Q: The target is a bacterial RNase H type-1 domain-containing protein, with this sequence: MKTVNIYIETTIKSPIVKDGKYASALVFTRSNGEEAYRVMSGEECESTYNRLTLIAIIKSLQKLKEQCHVVIHTDNAYIKNISEQGAPEKWRRSEWKKATGAEVQNKELWKMYLEEAEKHETEFRFCASNDYQGLLREELT

The starting nanobody, numbered sequentially rather than by an antibody scheme, is: QLQLVESGGGLVQAGGSMRLSCAASRNIRKYLMGWHRQAPGKQRELVAKILVKRTYYADSVKGRFTISRDNTKNTVYLQMNSLKVEDTAVYYCAALRPRTLKEYWGQGTQVTVSS

The predicted pose of the binder on its target:
Amino acid sequence: MKTVNIYIETTIKSPIVKDGKYASALVFTRSNGEEAYRVMSGEECESTYNRLTLIAIIKSLQKLKEQCHVVIHTDNAYIKNISEQGAPEKWRRSEWKKATGAEVQNKELWKMYLEEAEKHETEFRFCASNDYQGLLREELT
Amino acid sequence: QLQLVESGGGLVQAGGSMRLSCAASRNIRKYLMGWHRQAPGKQRELVAKILVKRTYYADSVKGRFTISRDNTKNTVYLQMNSLKVEDTAVYYCAALRPRTLKEYWGQGTQVTVSS
């Protein structure tokens, strides 16, 4: 099973709503030790930090053609923590309602995330910075 | 269009050193940059590549060749040390945009290593 490292960058980093862009680098190692790369980008009008992060993850996972060990590197602590706590799976079991009865924010993106992520062995790592940050920021400008 | 122009090739004695340069016509920060070579009668082969700071070298050149880039000059270098006759080839600069997979190639520069 291949290991794929996915590095995420977004133009929104605070809890604001505005037009935003995302980029991701998909990095995997070939059998001879050579790294291979794919870069993706996109945008969403009236978006948020959390939405752009989720969209980047979903679109990156959709590029994978076989089951992988996926390591998602993000500076978005909320997405990382929520995902690692198993909250999306619990929300799905409770018909997408929080314990308080409130509707889950971005539930349609979380549904798509689960659909794609469950095809793989997926984990998250928090990264404030990484080697691909400069390249990804150039894609966003 | 990204244009790539190699320079620095020529004749060198075995054991010597040579530095190739590749000047790009625009910003190379988004590109996977590389050097390939083609010896007479052989297929073109990857020598070295660099994305951001991550490098890869063919086994035949590890420890002898070093790829580097200067984004402020839009230039990529290949430092070749301990040259062997087997390193004789036309060396090509190449760029790949990871988002689109579009490739750009230079015209090549001849490197000849004499015994």
């Amino acid at each position: 099973m291949k290991t794929v490292n996915i590095y995420i960058e977004t133009t929104i980093k605070s809890p604001i709503v505005k037009d935003g862009k995302y980029a991701s680098a998909l990095v995997f190692t070939r059998s001879n030790g050579e790294e291979a790369y794919r870069v993706m980008s996109g945008e969403e009008c009236e978006s948020t930090y959390n939405r752009l992060t989720l969209i980047a993850i979903i679109k990156s996972l959709q590029k994978l053609k076989e089951q992988c060990h996926v390591v998602i590197h993000t500076d978005n602590a909320y997405i990382k923590n929520i995902s690692e706590q198993g909250a999306p799976e619990k929300w799905r079991r409770s018909e997408w309602k929080k314990a308080t009865g409130a509707e889950v924010q971005n539930k349609e993106l979380w549904k798509m995330y689960l659909e794609e992520a469950e095809k793989h062995e997926t984990e998250f790592r928090f990264c404030a910075s990484n080697d691909y940050q400069g390249l990804l920021r150039e894609e966003l400008t | 269009q990204l244009q790539l122009v190699e320079s620095g090739g020529g004749l060198v004695q075995a054991g010597g050193s040579m530095r190739l340069s590749c000047a790009a016509s625009r910003n190379i920060r988004k590109y996977l940059m590389g050097w390939h070579r083609q010896a007479p009668g052989k297929q073109r082969e990857l020598v070295a590549k660099i994305l951001v700071k991550r490098t890869y070298y063919a086994d035949s050149v590890k420890g002898r060749f070093t790829i580097s880039r200067d984004n402020t000059k839009n230039t990529v270098y290949l430092q070749m040390n301990s040259l062997k006759v087997e390193d004789t080839a036309v060396y090509y600069c190449a760029a790949l945009r990871p988002r689109t997979l579009k490739e750009y190639w230079g015209q090549g520069t001849q490197v000849t290593v004499s015994s």

A: All structures and binding changes here come from a model's prediction of each variant's interface, not from measurement.

Q: The first step makes two replacements in the binder's CDR3, R97F and P98F. What happens?

A: Predicted affinity falls sharply, so the starting design remains the current lead. Binder R97 forms a salt bridge with target E139, while P98 rests against target R38 and V39 and shares a backbone hydrogen bond with V39. With two phenylalanines, the model cannot place the binder reliably. Lost charge or added bulk could be responsible, and the pair cannot be separated.

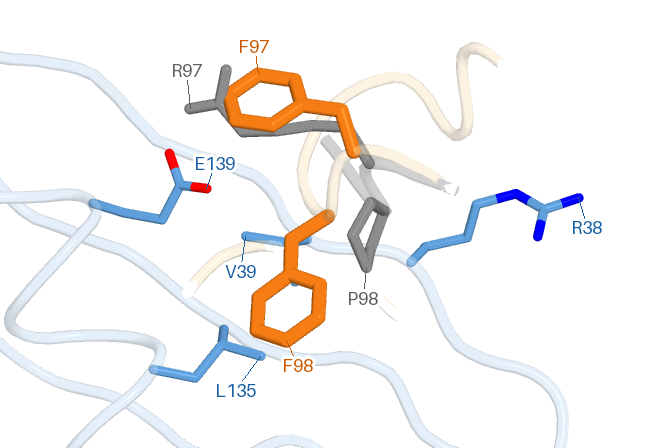
R97F and P98F are overlaid on the earlier pose near target R38, V39, L135 and E139, with old side chains gray, new ones orange and target residues blue. Dashes in these pictures mark polar contacts in a single prediction; the text counts only contacts that most of the models share.

Q: What about V52A in CDR2 together with P98V?

A: This pair ranks higher and becomes the current lead. Binder V52 lies against target L135, whereas A52 only grazes target D131, which binder K53 now contacts too. V98 gives up proline's contact with target R38 and the backbone hydrogen bond, but keeps target V39 and reaches L135. Valine plausibly suits that hydrophobic pair, though this step alone credits neither replacement.

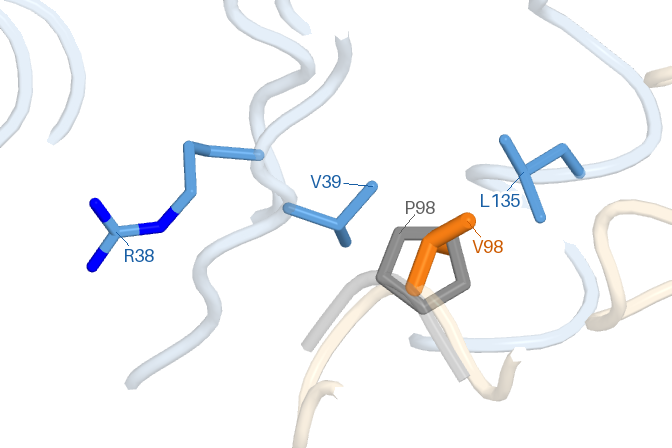
P98V is shown beside target R38, V39 and L135.

Q: How does R99E in CDR3 fare?

A: It is predicted to impair binding severely and is dropped. Binder R99 touches target V39 and E139, forming a salt bridge with the latter, and the glutamate variant has no dependable bound arrangement. A likely cause is repulsion from placing a negative charge beside E139.

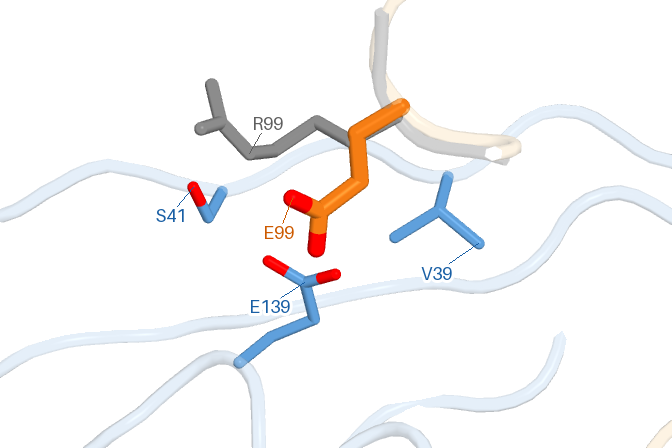
R99E is overlaid on the earlier pose near target V39, S41 and E139.

Q: And Y56F in CDR2?

A: Predicted affinity rises, and F56 joins the current lead. Both rings sit against G33 and E34 on a target strand, so the contacts do not explain the gain. The spot may simply favor a ring without a polar hydroxyl to accommodate.

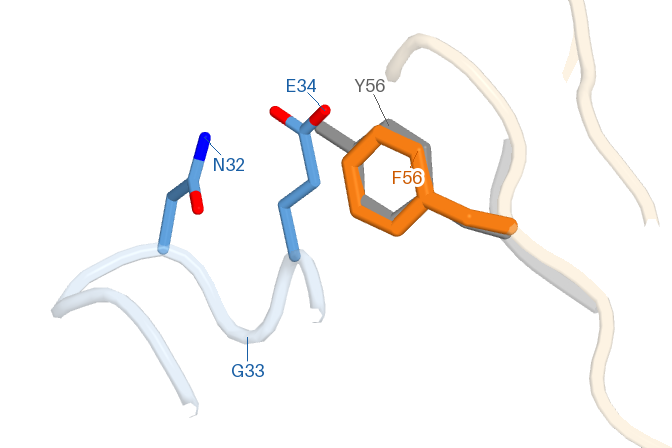
Y56F appears with target N32, G33 and E34.

Q: What does L51Y do in the same loop?

A: It makes a much poorer predicted binder, so leucine stays. Binder L51 touches both Y37 on a target strand and L135 on a target helix. With tyrosine, the model finds no convincing way to seat the binder. Leucine probably fits this hydrophobic patch closely, leaving little room for a longer, rigid ring with a polar tip.

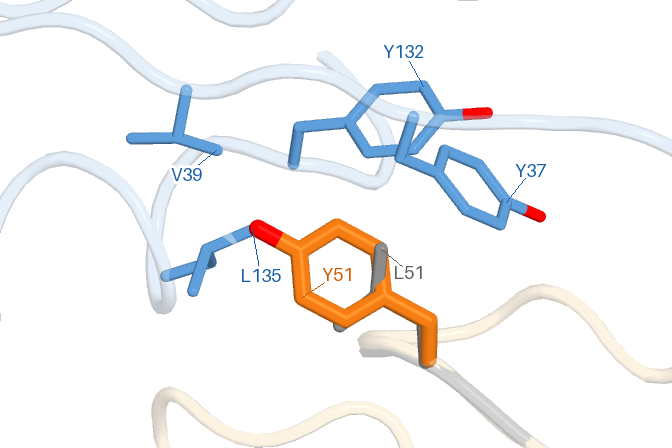
L51Y is laid onto the earlier pose among target Y37, V39, Y132 and L135.

Q: What comes of pairing R29K in CDR1 with R54I in CDR2?

A: The variant ranks far lower, and neither replacement is kept. In the current lead, R29 leans on target E138, while R54 forms salt bridges with target E35 and D131 and touches Y132. The variant yields no trustworthy complex. Lysine preserves a positive charge and isoleucine does not, which makes R54I the likelier cause, but it is not tested alone.

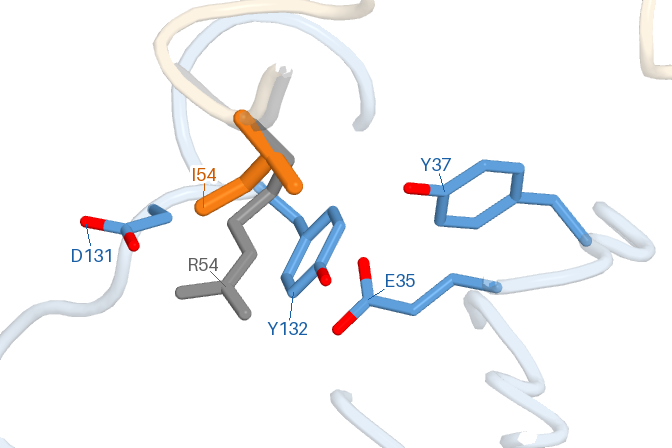
R54I is superimposed on the earlier pose beside target E35, Y37, D131 and Y132.

Q: How about R29I on its own?

A: It is expected to enhance affinity and is carried into the current lead. Isoleucine lies against target E138, as arginine does. Nearby, binder K30 gains a contact with target L135, while binder N27 loses a hydrogen bond to target E138. The arginine has no salt bridge to give up, and a compact hydrophobic side chain may let CDR1 settle better against the helix.

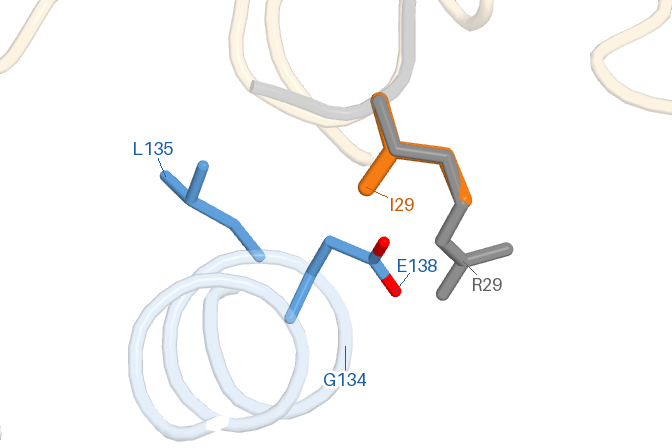
R29I is drawn next to target G134, L135 and E138.

Q: What is the effect of K102E in CDR3?

A: Predicted affinity is essentially unchanged, and the current lead keeps K102. Neither lysine nor glutamate makes a consistent contact with the target here, which probably explains why even a charge reversal matters so little.

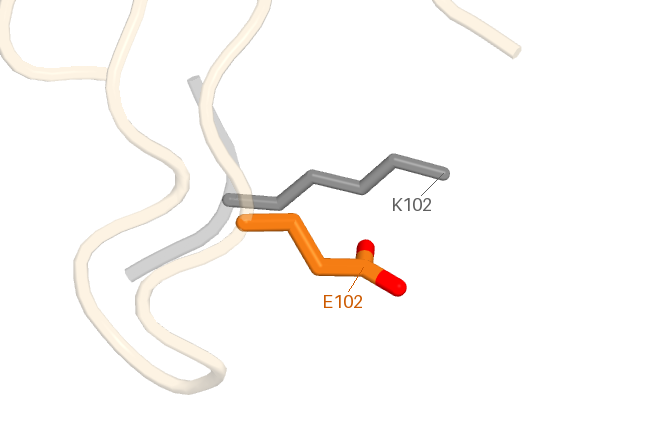
K102E is shown with no target residue near enough to draw.

Q: Back in CDR1, what happens with I29F?

A: The variant ranks lower, so I29 is retained. Both side chains touch target E138, and the contacts offer no clear cause. Since both are hydrophobic, shape may be the difference, with the broad aromatic ring fitting against the helix less well than the smaller, branched isoleucine.

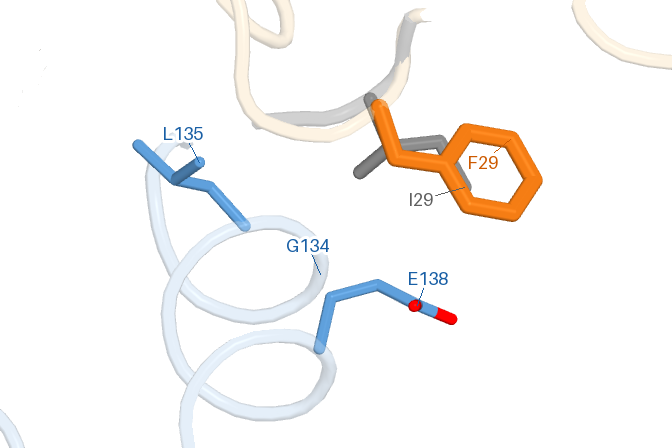
I29F appears beside target G134, L135 and E138.

Q: Where does K53E in CDR2 rank?

A: About level with the current lead, which stays as it is. Binder K53 touches target D131 without forming a salt bridge. Glutamate keeps that contact while bringing two negative charges close together. The contacts do not show why this is tolerated, though surrounding water could soften the repulsion.

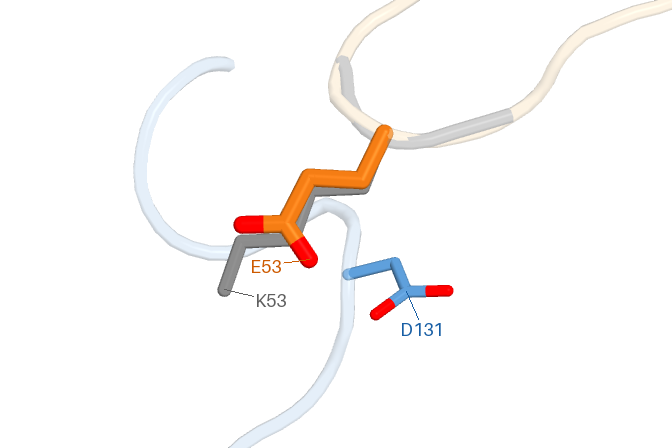
K53E is shown alongside target D131.

Q: What follows from K30N in CDR1?

A: Predicted affinity falls steeply, and the replacement is discarded. Binder K30 stretches across L135, E138 and E139 on the target helix. Asparagine still touches both glutamates and even makes a hydrogen bond to E139, but it loses L135. That bond apparently cannot make up for a long side chain that covers the leucine and brings positive charge to an acidic patch.

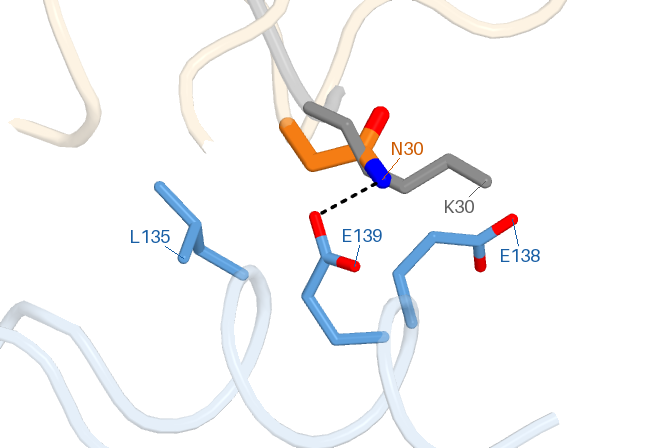
K30N is drawn with target L135, E138 and E139.

Q: And if the replacement is I29E?

A: It is expected to reduce affinity greatly, so isoleucine remains. Binder I29 rests on target E138, and with glutamate the model no longer settles on a reliable complex. Two neighboring acids would repel each other, which may be why this costs more than phenylalanine does at the same position.

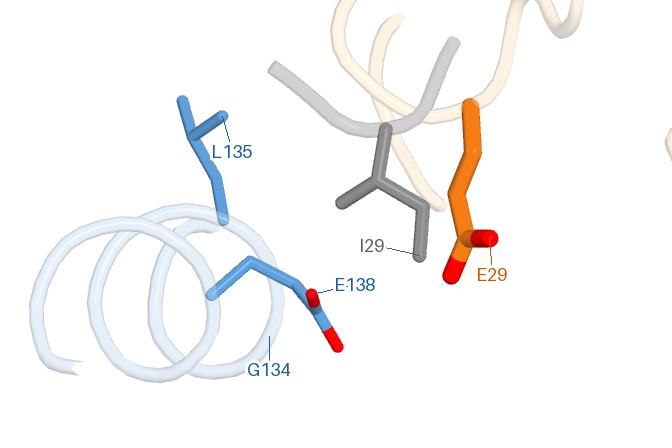
I29E is pictured near target G134, L135 and E138.

Q: How do R54M in CDR2 and L101I in CDR3 behave together?

A: They give a far poorer predicted binder, and both are left behind. Binder R54 bridges the charges of target E35 and D131 and lies against Y132, while binder L101 touches target R38. The variant's placement is too uncertain to read new contacts from. Methionine is long but cannot form salt bridges, and both steps that remove R54 rank far lower. That points to the arginine, although each step includes a second replacement, and the altered branching at 101 could also matter.

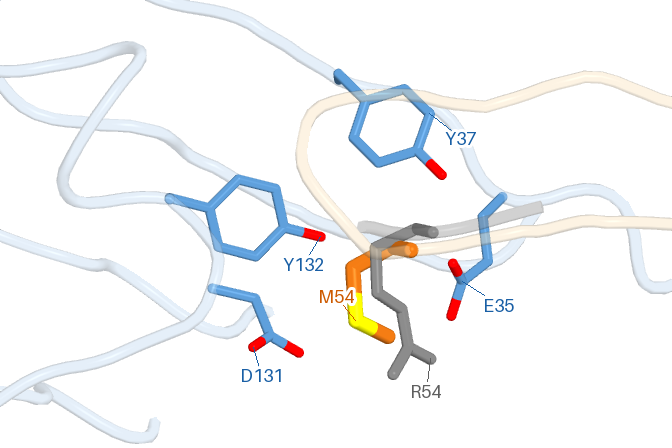
R54M is shown with target E35, Y37, D131 and Y132.

Q: What does the model make of R99S?

A: Predicted binding holds roughly steady, and the current lead keeps R99. Serine still touches target V39 but loses the contact and salt bridge with target E139, so that bridge appears dispensable. This supports the reading that R99E suffers from introducing a negative charge more than from losing a positive one.

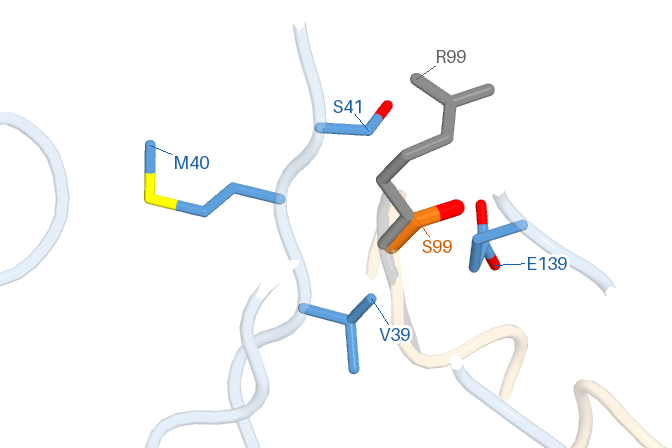
R99S appears among target V39, M40, S41 and E139.

Q: What about K30R combined with V98P?

A: The pair is predicted to impair binding and is not adopted. Arginine at binder position 30 keeps target E138 and E139 and adds a salt bridge with E138, while binder N27 regains its hydrogen bond to that glutamate. Proline touches target Y37, R38 and V39 and restores the backbone hydrogen bond with V39. However, both replaced positions lose target L135. That lost hydrophobic contact may outweigh the new polar bonds, but this step alone cannot divide the cost between them.

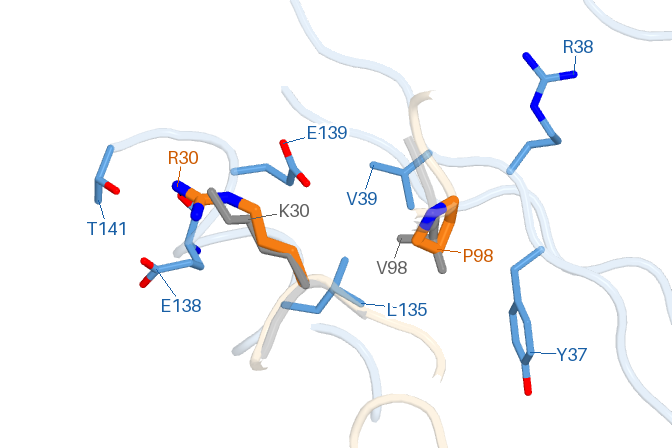
K30R and V98P are drawn with target Y37, R38, V39, L135, E138, E139 and T141.

Q: And K30R by itself?

A: It ranks about the same as the current lead, so lysine stays. Arginine loses target L135 but touches E138 and E139, with a salt bridge to E138 and a hydrogen bond to its backbone. Set beside K30N, this suggests that the position needs a long, positive side chain, and that either one will serve. It also implicates V98P in the previous step's loss, so valine looks preferable to proline at 98, at least with arginine at 30.

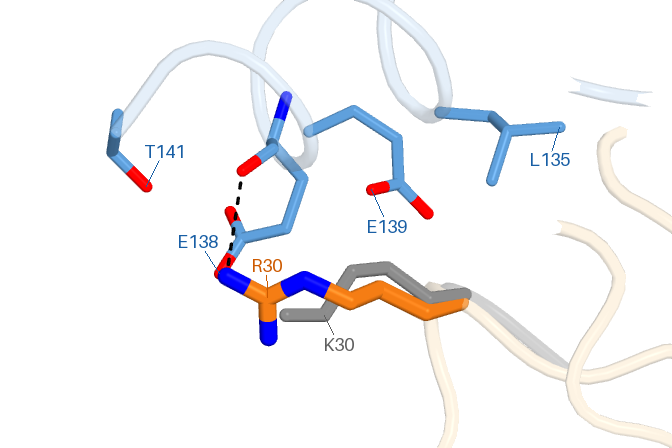
K30R is shown beside target L135, E138, E139 and T141.

Q: How does A52R in CDR2 turn out?

A: Predicted affinity drops a long way, and alanine is kept. Binder A52 only brushes target D131 and Y132, and the arginine variant cannot be positioned with any certainty. Although acidic target residues lie nearby, there is probably too little space against the helix for so large a side chain.

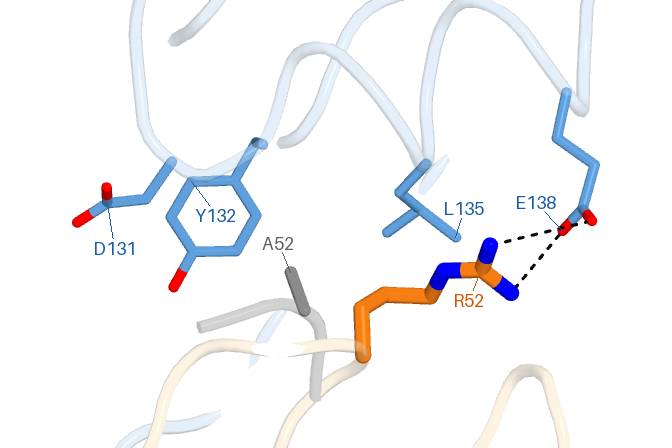
A52R appears near target D131, Y132, L135 and E138.

Q: Which design ranks highest overall?

A: The one carrying R29I, V52A, Y56F and P98V. It ranks far above the starting nanobody, and the model is confident of its interface.

Its sequence is: QLQLVESGGGLVQAGGSMRLSCAASRNIIKYLMGWHRQAPGKQRELVAKILAKRTFYADSVKGRFTISRDNTKNTVYLQMNSLKVEDTAVYYCAALRVRTLKEYWGQGTQVTVSS

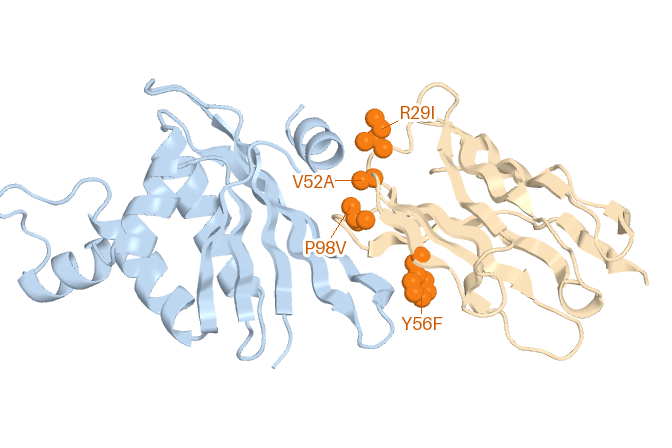
The whole final complex shows the target in pale blue and the binder in pale orange, with side chains that differ from the start as orange spheres.

Q: What does this target want from a binder?

A: The predictions favor closely fitting hydrophobic side chains over target Y37, V39 and L135, with positive charges facing the surrounding acids. Binder L32, L51 and V98 cover the hydrophobic patch. Binder position 30 does best with lysine or arginine beside target E138 and E139. Binder R54 pairs with target E35 and D131, and binder R97 with target E139. Both look worth keeping, though the evidence comes only from double replacements, as it does for binder L101 on target R38. Binder K49 forms a salt bridge with target E34 but, like L32, is never varied.

Elsewhere on the binder, the predictions favor isoleucine at 29, phenylalanine over tyrosine at 56, and a small residue at 52. Positions 53 and 102 tolerate glutamate, and 99 tolerates serine. They disfavor glutamate at 29 or 99 next to the target's acidic helix, a short neutral side chain at 30, and extra bulk at 51 or 52.